# Design review of a minibinder against mycothiol acetyltransferase

The target was mycothiol acetyltransferase from Microbacteriaceae.

Target sequence: MTASAAPQTLVIRIAMADDYDLAGQVTEEAYSSSYSELSPAYLRSLRDVATRVESGDVWVAEDAAGAIIGTVWVPRPGERLSELALEGELDFRQLAVAPSARGRGIGEALTRHVIALAVERGIERVVMNSGPEMVGAHALYAKLGFRRLPEREHRIEVEPGRFLDLLAFGLDL

Starting binder sequence: MARSREEVIARFVERHPERREELEAFLERYRGTGNVEEIKRGVRRFLAGVPDPEAAKALYRALLARLLQFSFFA

Here is the predicted structure of the unmutated complex.
Amino acid sequence: MTASAAPQTLVIRIAMADDYDLAGQVTEEAYSSSYSELSPAYLRSLRDVATRVESGDVWVAEDAAGAIIGTVWVPRPGERLSELALEGELDFRQLAVAPSARGRGIGEALTRHVIALAVERGIERVVMNSGPEMVGAHALYAKLGFRRLPEREHRIEVEPGRFLDLLAFGLDL
Amino acid sequence: MARSREEVIARFVERHPERREELEAFLERYRGTGNVEEIKRGVRRFLAGVPDPEAAKALYRALLARLLQFSFFA
């Protein structure tokens, strides 16, 4: 088992138009390679970064070679991405790490970035929903101090007759 | 009148130069800490001697945000 290398240079920045196709590919690849319960329509939507930037900021993680290896969707100040976020809360969605870049702390770096944005904006709690198969993300959230919010969890129908229990997590700031 | 976290930290050191070394040691001790609740407790302990509630609140946010963003630059 190879130990992790020395700390790597990583740039986290807002996606520009030239990044949208690559960020979308990373998102779709990360989700389709890891999760079996997502609908085809949802998987297709993951590539559409251009639509997402109309109602939020898409942040990308860029390595030293300039490759986009991770992404996350975050609301602009005063806005929310979904009805999950209540007053004083900030949600985020579609945290993704390229399969080739897994195990290098990229998901943690992106999540810490979102938390820092929330802190600077005076947010009281960071929240998100997560699918039941997203066990790697659940482990990351627990490591960072997020807790389950059972009162925010609900069941959704992803296709006729097929249901998915959405988990919810929160971190008080 | 929001100040950047760098400005907030700089103002703290200007007003409390005797705590500069303590601040530097605090930041180094918590560099790379993963659990946010541990970071929050550390920041609150560091701020225990800050008398102005608004200055303490601003510094809380500045220090917490700074420590959250150190993970890939250390």
């Amino acid at each position: 088992m190879t130990a992790s290398a020395a700390p790597q240079t990583l740039v986290i920045r807002i996606a520009m138009a030239d990044d949208y196709d690559l960020a979308g590919q990373v998102t779709e690849e990360a989700y389709s390679s890891s999760y079996s319960e997502l609908s085809p329509a949802y998987l297709r939507s993951l590539r559409d970064v251009a639509t997402r930037v109309e109602s939020g900021d898409v942040w990308v993680a860029e390595d030293a070679a300039g490759a986009i290896i991770g992404t996350v969707w975050v609301p602009r100040p005063g806005e929310r991405l979904s009805e999950l976020a209540l007053e004083g809360e900030l949600d985020f969605r579609q945290l993704a790490v390229a399969p080739s870049a897994r195990g290098r702390g990229i998901g943690e770096a992106l999540t810490r970035h979102v938390i820092a944005l929330a802190v600077e904006r005076g947010i009281e709690r960071v929240v998100m929903n997560s699918g039941p198969e997203m066990v790697g993300a659940h482990a990351l959230y627990a490591k960072l101090g997020f807790r389950r919010l059972p009162e925010r969890e609900h069941r959704i129908e992803v296709e006729p007759g097929r249901f998915l229990d959405l988990l919810a997590f929160g971190l008080d700031l | 009148m929001a100040r950047s976290r760098e400005e907030v930290i700089a103002r703290f050191v200007e007003r409390h130069p005797e705590r500069r070394e303590e601040l530097e040691a605090f930041l180094e001790r918590y560099r790379g800490t993963g659990n946010v609740e541990e970071i929050k407790r550390g920041v609150r302990r560091f701020l225990a001697g800050v008398p102005d509630p608004e200055a303490a609140k601003a510094l809380y946010r500045a220090l917490l945000a700074r420590l959250l963003q150190f993970s890939f630059f250390a």

Every structure here was predicted, and every binding outcome was computed from those structures rather than measured.

1. The first step made K40I and L68K in the starting binder, which served as the template. Binder Lys40, in helix 3, had hydrogen-bonded to the backbone of target Asp172 and rested against Leu173. Binder Leu68, in helix 4, had covered target Ile115 and Ala116 while its backbone bonded to Arg112. The pair was a large loss for predicted binding, and the template was kept. The variant could not be placed reliably on the target. Losing a hydrogen bond and putting a charge against a nonpolar patch were both plausible causes, but their effects could not be separated.

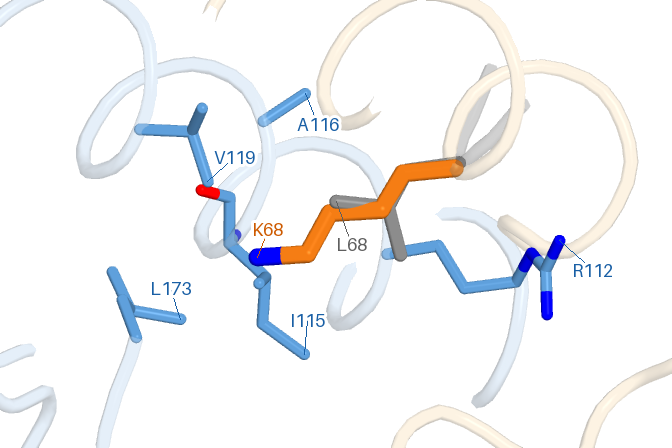
L68K, with the variant laid onto the template's pose, showing the old side chain in gray, the new one in orange and target Arg112, Ile115, Ala116, Val119 and Leu173 in blue. These views use one predicted model apiece and draw its polar contacts as dashes; a bond that most other predictions lack is treated as absent in the text.

2. K40F changed only the binder lysine that reached target Asp172 and Leu173. The prediction was that, if this mutation were made, binding would probably be severely compromised, so it was dropped. Again no dependable pose emerged. Phenylalanine offered nonpolar surface but no side-chain hydrogen bond donor, and its rigid ring may have fitted poorly where the flexible lysine had lain.

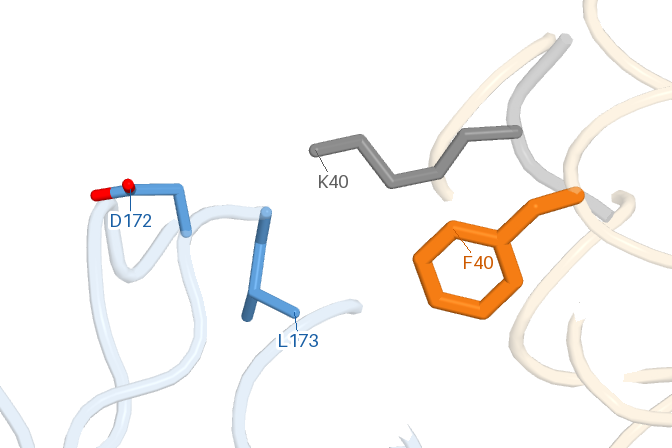
K40F beside target Asp172 and Leu173.

3. I39S replaced a helix 3 isoleucine that only grazed target Arg112. The mutation compromised predicted affinity and was set aside. The variant's position on the target was uncertain, which so slight an original contact did not explain. Ile39 may have supported the binder's own fold in a way that a small, polar serine could not.

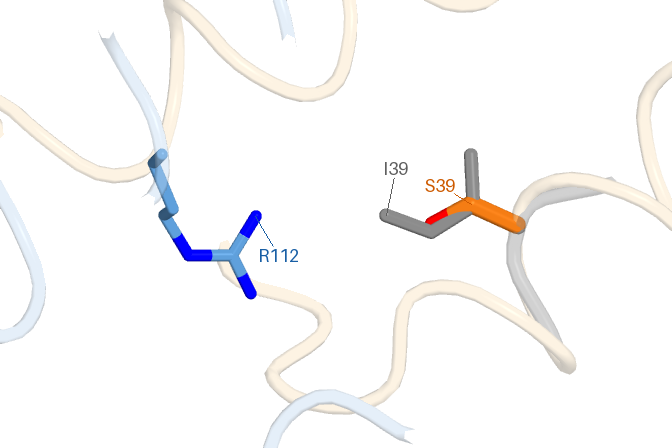
I39S with target Arg112.

4. F72K altered the binder's C-terminal tail, where Phe72 had lain against target Gly105 and Ala109. Checked in silico, it looked like an upgrade, and the variant became the template. Lys72 made no lasting contact with the target, so no new interaction accounted for the gain. A lysine may simply have been easier to leave in solvent, letting the tail settle differently.

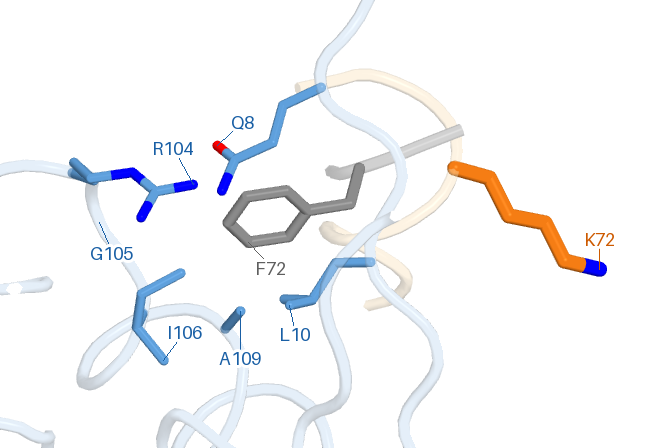
F72K with target Gln8, Leu10, Arg104, Gly105, Ile106 and Ala109.

5. G34A added a methyl group in the binder loop before helix 3, where Gly34 had only brushed target Glu108, Arg112, Lys143 and Leu144. It was a large gain for predicted binding and joined F72K in the template. Ala34 sat against target Lys143, and binder Phe73 picked up contacts with target Arg104, Gly105 and Ile106. Alanine probably supplied some packing while restricting a flexible loop next to binder Val36, whose backbone bonded to that of target Leu144.

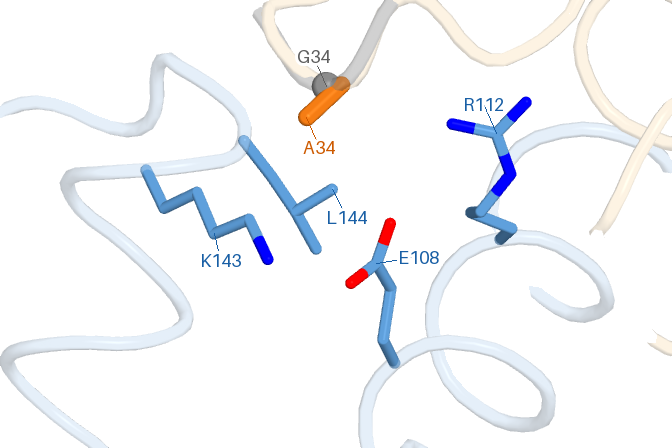
G34A among target Glu108, Arg112, Lys143 and Leu144.

6. This step combined K40E and F73M. Binder Lys40 still engaged target Asp172 and Leu173, while binder Phe73 spread across target Gln8, Leu10, Arg104, Gly105, Ile106 and Ala109. Modelling indicated that binding would probably be badly weakened if both were made, and neither was kept. Glu40 still touched target Leu173 but lacked the hydrogen bond, Met73 merely skimmed target Ala5, Ala6 and Ala109, and binder Tyr60 came away from target Leu173. Glutamate could not replace lysine as a donor and may have been repelled by target Asp172, though the methionine's share of the loss was unknown.

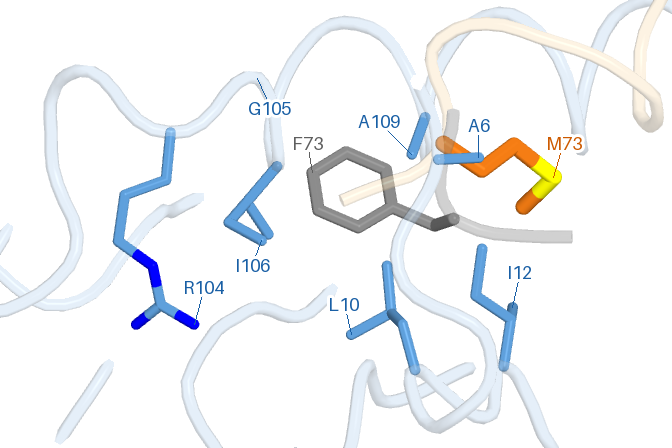
F73M with target Ala6, Leu10, Ile12, Arg104, Gly105, Ile106 and Ala109.

7. F70L and K72Y both fell in the binder's tail. The backbone of Phe70 had hydrogen-bonded to target Arg112, and Lys72 had no regular partner. The mutations lowered computed affinity, so the template stood. Leu70 held no stable contact, while Tyr72 leaned on target Ala109. The lost bond may have mattered, or an aromatic ring at position 72 may have been unfavorable, as step 4 had suggested.

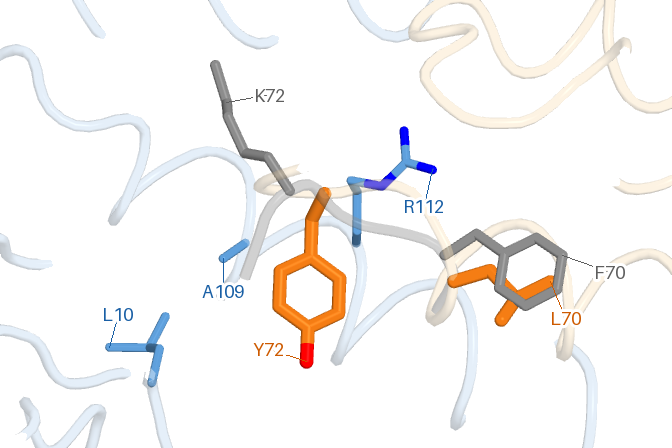
K72Y and F70L with target Leu10, Ala109 and Arg112.

8. V36I was paired with K72P. Binder Val36, in helix 3, had shared a backbone hydrogen bond with target Leu144 and packed against Leu171, whereas binder Lys72 was unengaged. In silico the pair looked like a downgrade and was discarded. Ile36 kept both interactions and also reached target Ile115, and Pro72 found no steady partner. These contacts did not explain the loss. The larger side chain might have crowded the interface, or proline might have constrained the tail unfavorably.

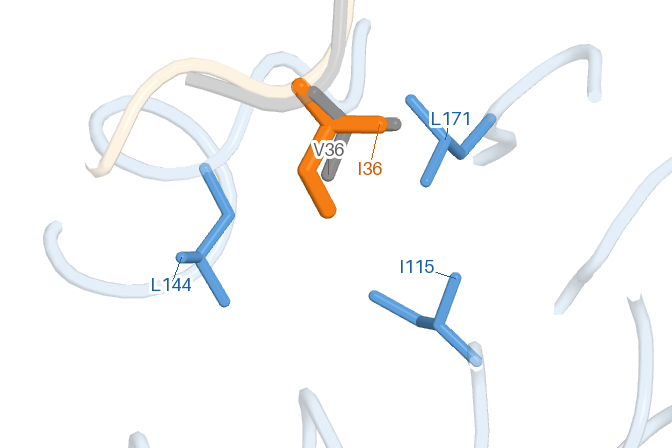
V36I with target Ile115, Leu144 and Leu171.

9. K40A and F70S shortened two binder residues: Lys40, which met target Asp172 and Leu173, and Phe70, whose backbone bonded to target Arg112. Together they were a loss for modelled binding and were not carried forward. Neither new residue held on to the target. Binder Val36 gained a contact with target Ile115, but binder Phe73 left target Arg104, Gly105 and Ile106. Either missing hydrogen bond could have contributed to the decline.

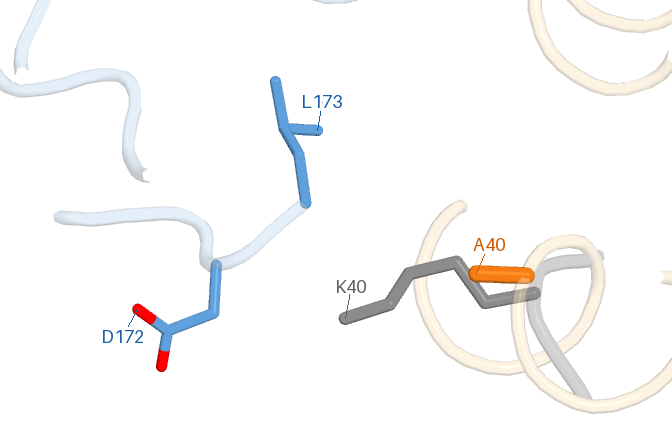
K40A beside target Asp172 and Leu173.

10. K40S, on its own, put a short polar side chain in place of the binder lysine contacting target Asp172 and Leu173. If it were made, the models suggested, binding would probably suffer, and the template was retained. Ser40 had no consistent contact, binder Tyr60 lost target Leu173, and binder Val36 gained target Ile115. Serine could donate a hydrogen bond but was probably too short to deliver it. Every replacement tried here fitted the inference that the site favored both lysine's reach and its terminal amine.

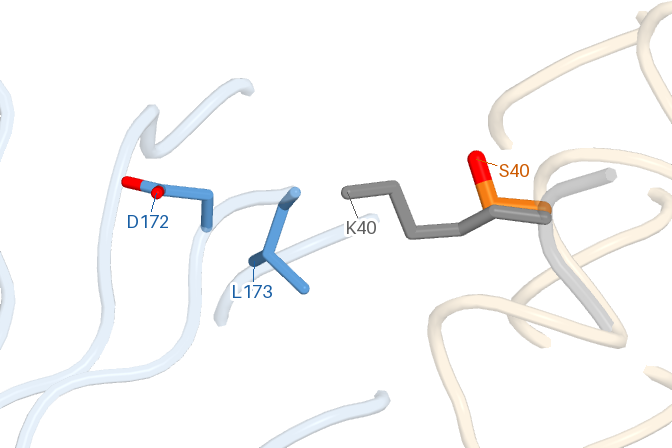
K40S beside target Asp172 and Leu173.

11. E37Y replaced a helix 3 glutamate that lay at the fringe of target Gly145, Leu171 and Asp172. The mutation reduced predicted affinity and was left out. Tyr37 did pack against target Gly145, Arg147 and Leu171, but binder Tyr60 again lost its contact with target Leu173. Accommodating the ring may have shifted the binder enough to cost more than the added packing returned.

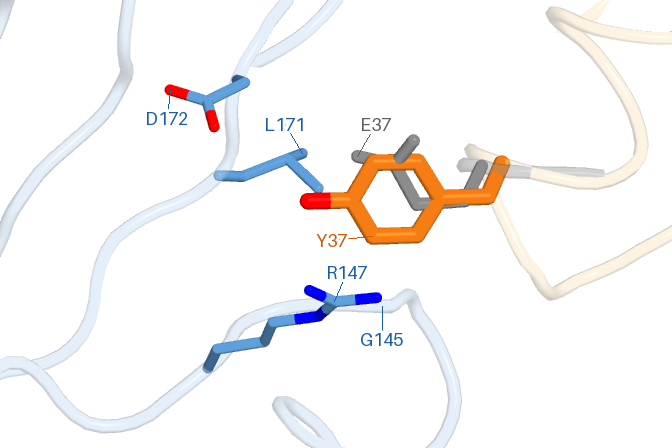
E37Y with target Gly145, Arg147, Leu171 and Asp172.

12. R61Y changed a helix 4 arginine that rested on target Val119. The computational check pointed to a downgrade, and the arginine stayed. Tyr61 still met target Val119, and binder Asn35 gained a hydrogen bond to the backbone of target Lys143. However, binder Ala65 parted from target Glu120, and binder Phe73 from target Leu10 and Arg104. These scattered changes suggested that the stiffer side chain had altered how helix 4 was seated.

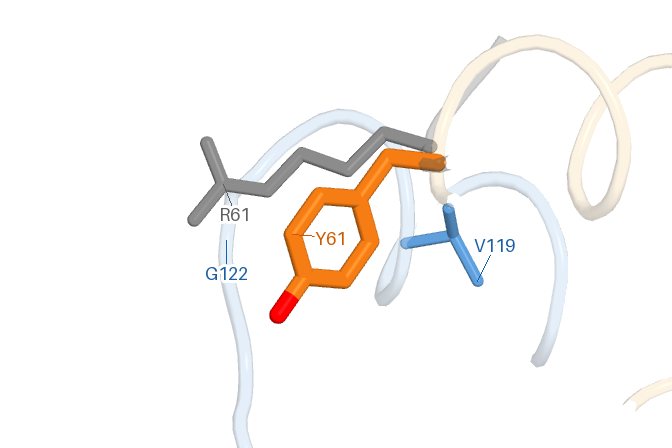
R61Y with target Val119 and Gly122.

13. F73A removed the binder ring that had touched target Gln8, Leu10, Arg104, Gly105, Ile106 and Ala109. It was about binding-neutral in the prediction, and the template remained as it was. Ala73 kept none of those contacts reliably. The ring's broad footprint therefore seemed to contribute little overall, perhaps because ordering a flexible tail cost about as much as its packing provided.

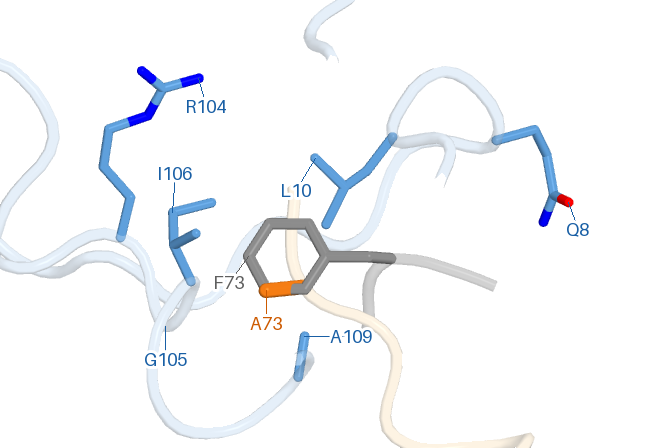
F73A with target Gln8, Leu10, Arg104, Gly105, Ile106 and Ala109.

14. T33V and Q69V introduced two valines. The backbone of binder Thr33, in the loop before helix 3, had bonded to target Arg112, and binder Gln69, in helix 4, had lain on target Ala116. If both were made, binding would probably improve, according to the models, and this variant became the template. Val33 preserved the backbone bond, Val69 only lightly touched target Ala116, and binder Phe73 lost target Arg104. The contacts gave no explanation for the gain, and neither mutation was tested alone.

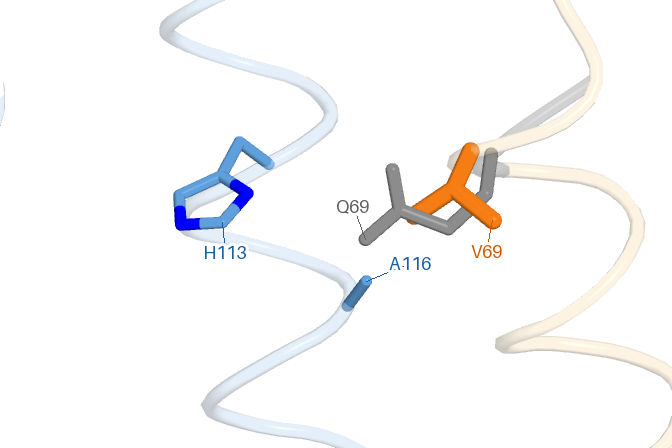
Q69V with target His113 and Ala116.

15. F73S and A74Y changed the tip of the binder's tail, where Phe73 now rested on target Leu10 and Ala109 and Ala74 just reached target Gln8. The mutations left expected affinity about the same and were not adopted. Neither Ser73 nor Tyr74 settled on the target, although binder Ala65 gained a contact with target Ala116. As in step 13, the end of the chain appeared to matter little.

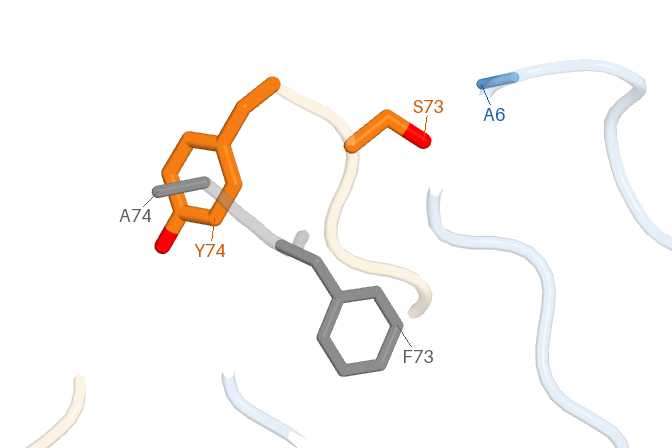
F73S and A74Y with target Ala6, the old binder laid onto the new pose.

The best design was the template from step 14, carrying T33V, G34A, Q69V and F72K. It was predicted to bind far better than the starting binder, and its interface was modelled with confidence.

Final binder sequence: MARSREEVIARFVERHPERREELEAFLERYRGVANVEEIKRGVRRFLAGVPDPEAAKALYRALLARLLVFSKFA

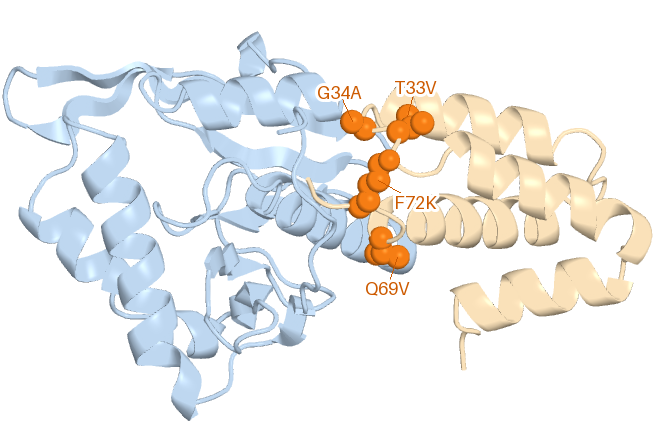
The whole final complex, with the target in pale blue, the binder in pale orange and the side chains that differ from the start as orange spheres.

The predictions favored a binder that covered the target helix running through Arg112 to Glu120. Binder Leu68 supplied nonpolar packing against target Ile115 and Ala116, binder Arg61 and Leu64 met target Val119, and the small binder Ala65 sat on target Glu120, which also formed a salt bridge with binder Arg5. Target Arg112 bonded to the binder backbone at Val33, Leu67 and Leu68. Of these, Arg5, Leu64, Ala65 and Leu67 were never mutated, so their roles rested on the modelled structures alone.

On binder helix 3, the clearest preference was for a long, positively charged hydrogen bond donor, lysine, at position 40, facing target Asp172 and Leu173. The favored designs also kept a hydrophobic Ile39 and a compact Val36 against target Leu144 and Leu171. In the preceding loop, alanine was strongly preferred to glycine at position 34, beside target Lys143. Lysine was preferred to phenylalanine at binder position 72, and valines at 33 and 69 were favored as a pair.

The predictions argued against replacing binder Lys40, putting serine at 39, or placing tyrosine at 37 or 61. A charge at 68 was suspect, though never tested alone. Extra contact was a poor guide to predicted binding: binder Tyr37 touched more of the target and fared worse, while the broadly packed Phe73 ring could be removed with little effect.